Student: The target is an FHA domain-containing protein from Myxococcales, possibly just one domain of it: MSAVETLIPAAFRLGRQTFISHHSGYHLLKPPATVEEQGLGYQTLQVADMAELPESHIVPSGRCWQATKVMKRPGNPYPDRISIGRATNCDIVLRFAVVSKLHAHLSLRADGRLTLIDHGSANGTWHDGRRLVPGEPAAIGPGDALSFGGVRCELIDGAGLYDLVSGNRSRH

The starting binder is a nanobody: QVQLVESGGGLVQVGGSLRLSCVVSGSTLSGRYMGWYRQAPGKRREMVADIDDLGSAFYAGSVKGRFTISRDNAKKTSYLQMNNVKPEDTGVYYCRLGLVGYYWGQGTQVTVSS

Predicted complex (target, then binder):
């Protein structure tokens, strides 16, 4: 379950330090789709089989904030890469028609930073508004804007996730 | 390295107008959300408006129809046009870069007087 609202009770119960330790590492944050986002030809598939989605996934939603953990699925190939794509066998599944089956991957560097690489995706990968050259690694960090075929996300860490769920943003 | 500097705050009469500006240095605005938040004395900081890189804006219910957020990516600037201001609009207004609280400005005071 990727819905940010489900984390609100834990944030109140655990407090900041404990919450961050339980949600350590990086997360992709997807805000609800806007009317303008839909009107720009951005299409949302509605034929997702939720039973086939991994723990780390994002689906089209006009009303929910979603956050999903950046992590390698046990047993998936290439243990030093975290795959991102529409295909349900990726490590992180972005279940959107505009996302390529194998769109991009992440690698965690020794210095704790992430590297993002586009795999020749049909609709491109962007970092802070710049389209990545396929195959060229880009260093990314918390607060950075990412786009996968027009699916807009922000990379955040546990502190960013806590600030989101403890603030008023995710409530009415 | 990233810095956000708000300006344009001050004293304004009830029903009046004020325009706030936020200049960003050390980062591009491309691909990023921008937002305005406010904090009244003794209250938590609350969202006022957000705008994405495509110009889609979201507003708190208390300001919808009265405030307008806009951006000029070439000038690395976000604006908050405040119209028909009310006493409850009094507070320190903060500019934010991104969706969460990694980059904030220092704030600018808005005081609505009757």
């Amino acid at each position: 379950m990727s819905a940010v609202e489900t984390l609100i009770p834990a944030a109140f119960r655990l407090g900041r330090q404990t919450f961050i330790s339980h949600h350590s590492g990086y997360h992709l944050l997807k805000p609800p789709a806007t009317v303008e986002e839909q009107g720009l030809g951005y299409q949302t598939l509605q034929v997702a089989d939720m039973a086939e989605l991994p723990e780390s996934h994002i689906v089209p939603s006009g009303r929910c904030w979603q956050a999903t953990k950046v992590m390698k699925r046990p047993g998936n190939p290439y243990p030093d890469r975290i795959s991102i794509g529409r295909a349900t066998n990726c490590d992180i599944v972005l279940r959107f028609a505009v996302v390529s089956k194998l769109h991009a991957h992440l690698s965690l560097r020794a210095d704790g930073r992430l590297t993002l690489i586009d795999h020749g995706s049909a609709n491109g990968t962007w970092h802070d508004g710049r389209r990545l050259v396929p195959g060229e690694p880009a260093a990314i960090g918390p607060g950075d804007a990412l786009s996968f075929g027009g699916v807009r996300c922000e990379l955040i860490d546990g502190a960013g996730l806590y600030d989101l769920v403890s603030g008023n943003r995710s409530r009415h | 390295q990233v810095q956000l500097v708000e300006s344009g705050g001050g004293l304004v009469q009830v029903g009046g107008s004020l325009r706030l500006s936020c200049v960003v240095s050390g980062s591009t605005l491309s691909g990023r959300y921008m937002g305005w938040y406010r904090q009244a004395p003794g209250k938590r900081r609350e969202m006022v408006a957000d705008i994405d890189d495509l110009g889609s804006a979201f507003y708190a219910g208390s300001v919808k129809g009265r405030f307008t957020i806009s951006r000029d990516n070439a000038k690395k600037t976000s604006y908050l046009q405040m119209n028909n201001v009310k006493p409850e609009d009094t507070g320190v207004y903060y500019c934010r870069l991104g969706l969460v609280g990694y980059y904030w400005g220092q704030g600018t005071q808005v005081t609505v007087s009757s």

Where does it sit?

Tutor: Across a patch including target Leu29, Pro31, Trp65 and Ile156, bordered by charged residues such as Asp128 and Arg152. Numbering is sequential along each chain, not by antibody convention. All structures and outcomes here are computed, not measured.

Student: How do the binder edits p.Tyr33Asp and p.Asp53Leu affect the favourability of binding?

Tutor: It is predicted to go down. In CDR1, residue 33 trades packing against target Pro31 for a salt bridge to Arg152, while CDR2's residue 53 loses its own. Relocating that bridge apparently doesn't repay the losses.

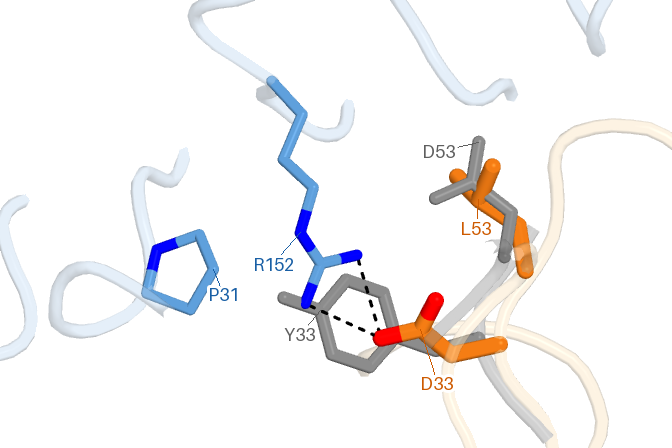
Edits p.Tyr33Asp and p.Asp53Leu, with old side chains gray, new ones orange, and target Pro31 and Arg152 blue. Only one of the repeated predictions is pictured each time, with dashes for its possible hydrogen bonds; the text goes by what most predictions agree on, which may be fewer bonds.

Student: What do p.Asp52Glu and p.Leu54Ile do to binding strength?

Tutor: Predicted strength decreases sharply. Both original CDR2 residues touch target Arg152, but this mutant cannot be placed reliably, so contacts don't explain why.

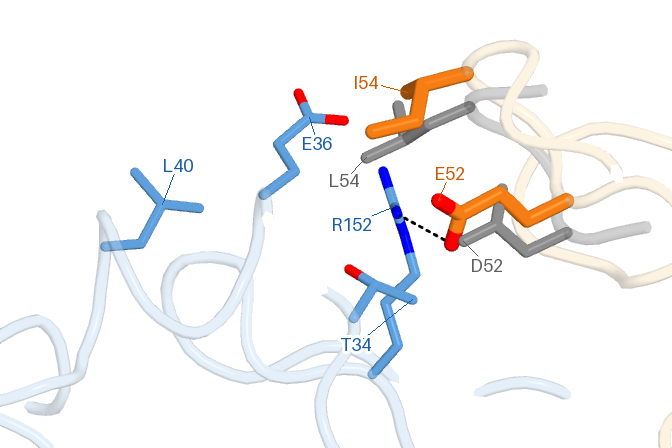
Edits p.Asp52Glu and p.Leu54Ile near target Thr34, Glu36 and Arg152.

Student: Do p.Tyr33Glu and p.Asp52Ser leave binding intact?

Tutor: Yes, and predicted binding improves, making this the current lead. Glu33 gives up target Pro31 to pair with Arg169 and Arg171. Ser52 drops the bridge to target Arg152 and only grazes Thr34, while binder Leu54 gains target Glu36. The new charge pairs probably outweigh the lost one.

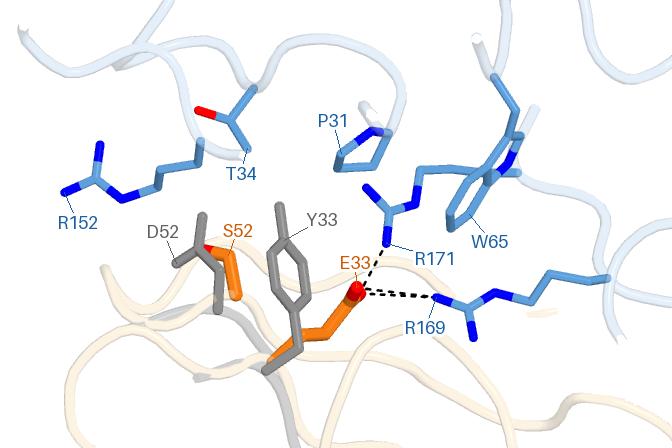
Edits p.Tyr33Glu and p.Asp52Ser with target Arg152, Arg169 and Arg171.

Student: Which way does affinity move with p.Glu33Pro and p.Leu54Arg?

Tutor: Downward, in the model. Pro33 forfeits both salt bridges, and Arg54 puts positive charge beside target Arg152. Either could hurt.

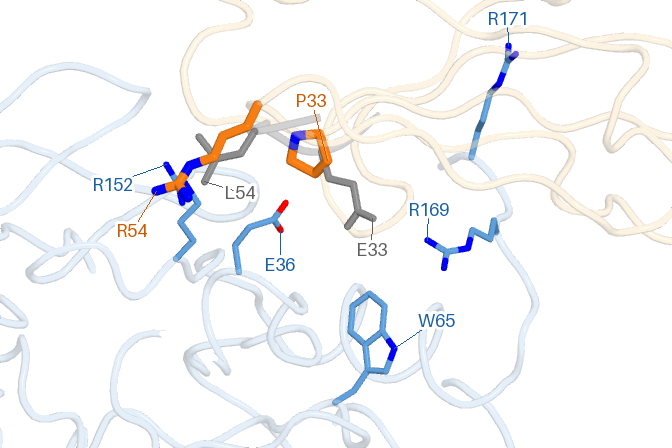
Edits p.Glu33Pro and p.Leu54Arg with target Arg152, Arg169 and Arg171.

Student: How does favourability respond to p.Asp50Tyr and p.Leu99Phe?

Tutor: It is computed to fall. Tyr50 exchanges a salt bridge to target Arg169 for contacts with Pro31, Pro32 and Thr34. In CDR3, the bulkier Phe99 loses target Leu29. The binder shifts, its Glu33 and Leu54 also shedding contacts.

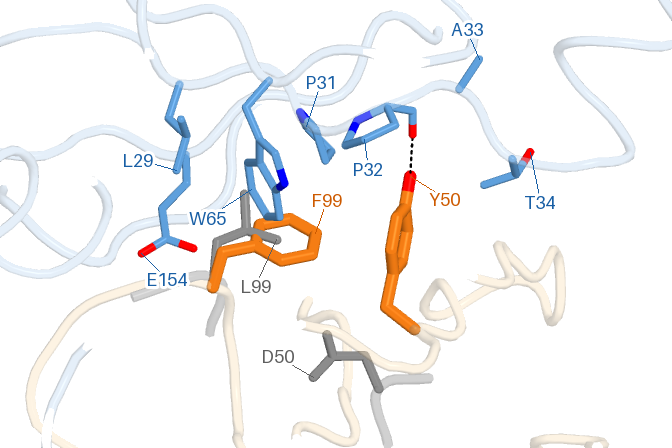
Edits p.Asp50Tyr and p.Leu99Phe near target Leu29, Pro31, Thr34 and Trp65.

Student: What is the impact of p.Ser52Gly and p.Leu99Gln?

Tutor: Predicted binding strength drops steeply, with no dependable pose. Binder Leu99 normally rests against target Leu29, Pro31, Trp65 and Glu154, a largely nonpolar surface that may suit glutamine poorly.

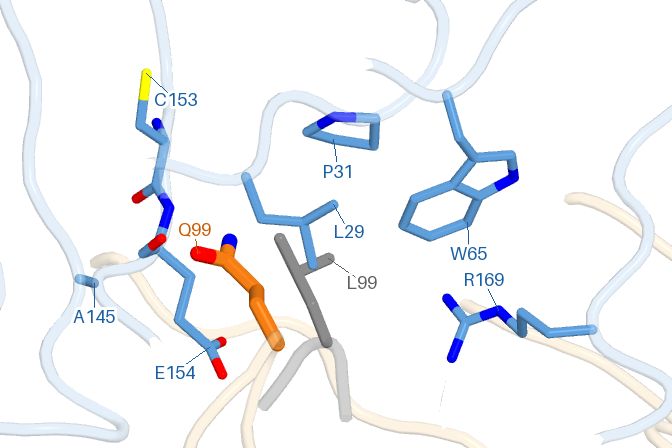
Edit p.Leu99Gln, overlaid on the earlier pose, with target Leu29, Pro31 and Trp65.

Student: Does binding survive p.Arg32Lys and p.Leu54Asp?

Tutor: Yes, it is predicted to improve, and this becomes the current lead. Lys32 keeps the bridge to target Asp128 and the hydrogen bond to Gly143's backbone. Asp54 hydrogen-bonds to target Thr34 and takes over the Arg152 bridge from binder Asp53. Those gains plausibly offset nearby target Glu36's negative charge and a lost backbone bond at binder Leu99.

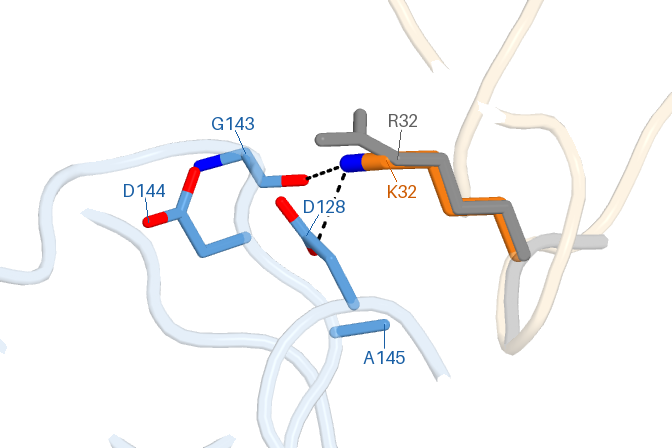
Edit p.Arg32Lys beside target Asp128 and Gly143.

Student: Where does affinity go with p.Leu99Ile and p.Gly101Leu?

Tutor: Far downward, by prediction, leaving no trustworthy placement. Binder Gly101's backbone bonds to target Asp163 in the current lead. A side chain there might disturb CDR3, though the edits aren't separated.

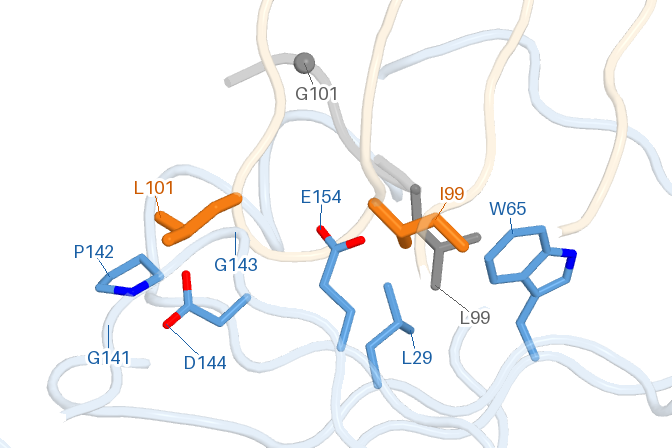
Edits p.Leu99Ile and p.Gly101Leu, overlaid on the earlier pose, with target Trp65 and Glu154.

Student: How is favourability affected by p.Ser52Asn and p.Tyr102Pro?

Tutor: It falls greatly in the model, and the pose is uncertain. Binder Tyr102 lies against target Pro142, Gly143, Ile156, Asp157 and Gly160, hydrogen-bonding to the last two. Proline lacks its aromatic ring and hydroxyl, probably the larger cost.

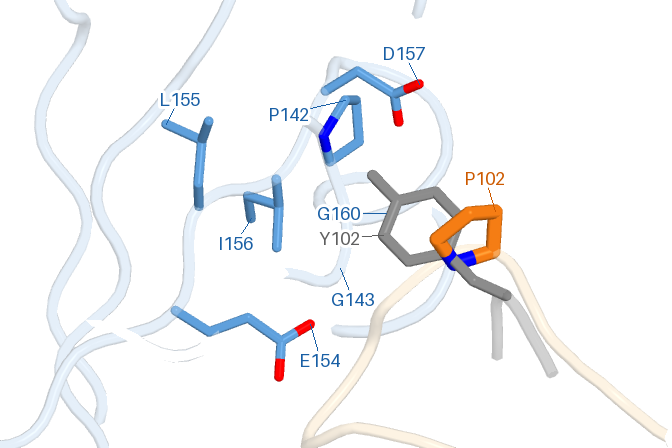
Edit p.Tyr102Pro near target Pro142, Ile156 and Asp157.

Student: What happens to binding strength with p.Ser30Trp and p.Val100Leu?

Tutor: It is predicted to decrease markedly, with no convincing arrangement. Binder Ser30 skims target Asp128 and Gly129, while binder Val100 fits against target Ile156, Gly160 and Leu164. Either larger replacement might crowd its surroundings.

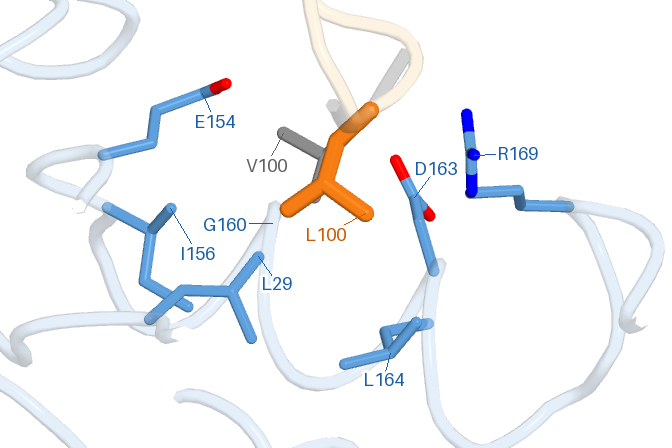
Edit p.Val100Leu beside target Ile156, Gly160 and Leu164.

Student: Do p.Ser52Asp and p.Leu99Gly preserve binding?

Tutor: No, predicted binding is badly impaired and the pose unresolved. The starting binder accommodates Asp52, so losing leucine's packing seems the likelier cause.

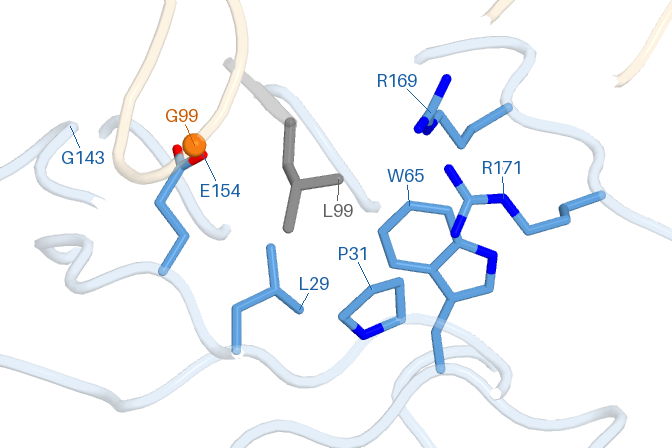
Edit p.Leu99Gly, overlaid on the earlier pose, with target Leu29, Pro31 and Trp65.

Student: Which direction does affinity take with p.Leu99Pro and p.Val100Ala?

Tutor: Steeply downward, as computed, without a reliable pose. Proline lacks the backbone NH that may bond to target Glu154, and alanine offers target Ile156 less nonpolar surface.

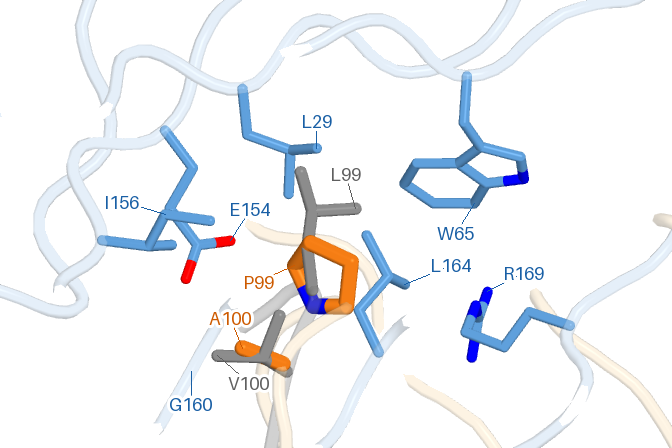
Edits p.Leu99Pro and p.Val100Ala near target Trp65, Glu154 and Ile156.

Student: How do p.Leu29Ile and p.Ser52Arg change favourability?

Tutor: It is predicted to go up, so this mutant becomes the current lead. Binder residue 29 has no lasting target contact either way. Arg52 reaches target Pro31 and Thr34 and hydrogen-bonds to Pro32's backbone, despite nearby Arg171. Binder Glu33 and Leu99 regain links to target Arg169. Arginine's reach probably helps, though it isn't tested alone.

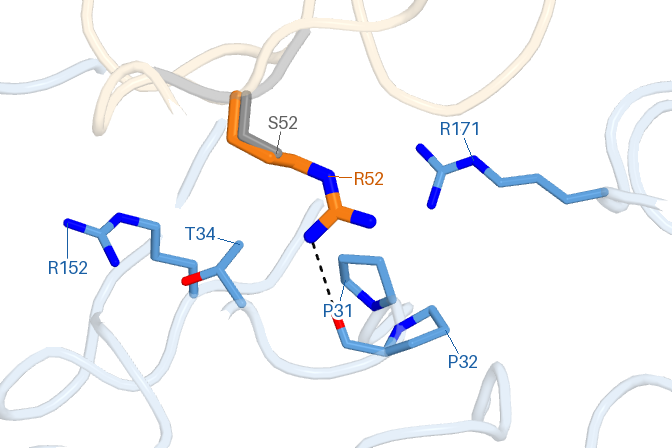
Edit p.Ser52Arg beside target Pro31, Pro32, Thr34 and Arg171.

Student: What effect do p.Ser30Arg and p.Leu99Glu have on binding strength?

Tutor: A large predicted decrease, with no credible placement. Glu99 would bring charge onto the nonpolar patch beside acidic target Glu154, a likely mismatch.

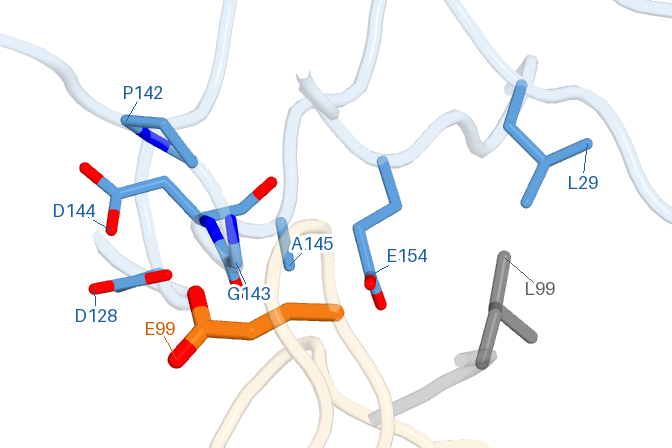
Edit p.Leu99Glu, overlaid on the earlier pose, with target Leu29 and Glu154.

Student: Is binding intact after p.Arg96Lys and p.Leu99Ile?

Tutor: No, it is predicted to weaken. Lys96 remains near positive target Arg169, and Ile99 keeps leucine's packing partners. Hydrogen bonds from binder residue 99 to target Arg169 and binder Lys32 to target Gly143 disappear, perhaps outweighing one gained between binder Val100 and target Glu154.

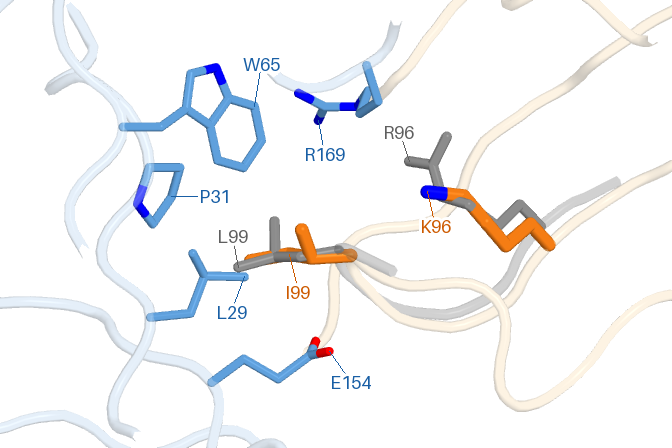
Edits p.Arg96Lys and p.Leu99Ile near target Trp65, Glu154 and Arg169.

Student: Which way do p.Gly31Met and p.Gly98Asn move affinity?

Tutor: Sharply downward, in the prediction, with no clear pose. Binder Gly31 only brushes target Asp128, Gly129 and Ala145, as binder Gly98 does target Glu154. Such light contacts explain little, but the loops may need glycine's smallness or flexibility.

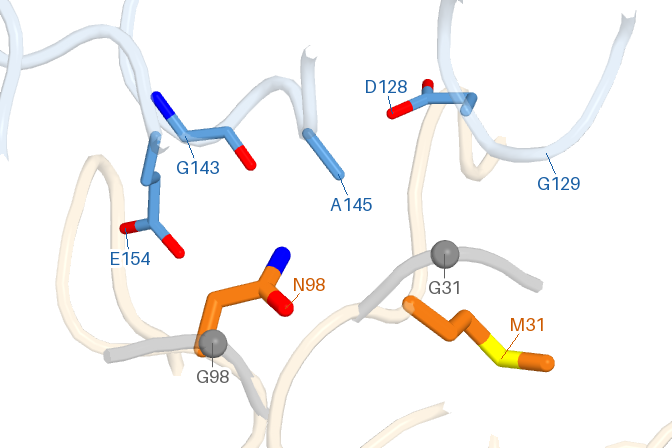
Edits p.Gly31Met and p.Gly98Asn, overlaid on the earlier pose, with target Asp128 and Glu154.

Student: Which design comes out best overall?

Tutor: The one carrying p.Leu29Ile, p.Arg32Lys, p.Tyr33Glu, p.Asp52Arg and p.Leu54Asp: QVQLVESGGGLVQVGGSLRLSCVVSGSTISGKEMGWYRQAPGKRREMVADIRDDGSAFYAGSVKGRFTISRDNAKKTSYLQMNNVKPEDTGVYYCRLGLVGYYWGQGTQVTVSS

It is predicted to bind far better than the start, with moderate confidence in its interface.

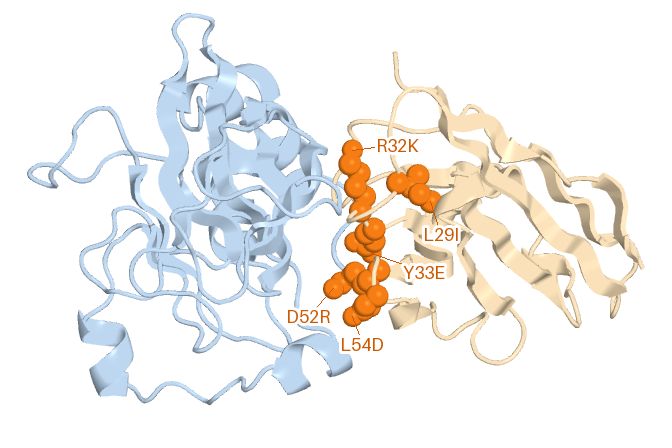
The final complex, target pale blue and binder pale orange, with changed side chains as orange spheres.

Student: So what does this target want from a binder?

Tutor: The predictions favour a closely fitted CDR3: Leu99 on target Leu29, Pro31 and Trp65, compact Val100 against target Ile156, and aromatic Tyr102 bonding to target Asp157. Around it, they favour acids facing the target's arginines, with binder Glu33 and Asp50 meeting Arg169 and Arg171, and binder Asp54 meeting Arg152. Long hydrogen-bond donors at binder positions 32 and 52 reach the target's backbone.

They disfavour replacing binder Leu99, removing those acids, placing positive charge at 54, or enlarging glycines 31, 98 and 101. Since the edits come in pairs, each single-position preference remains an inference.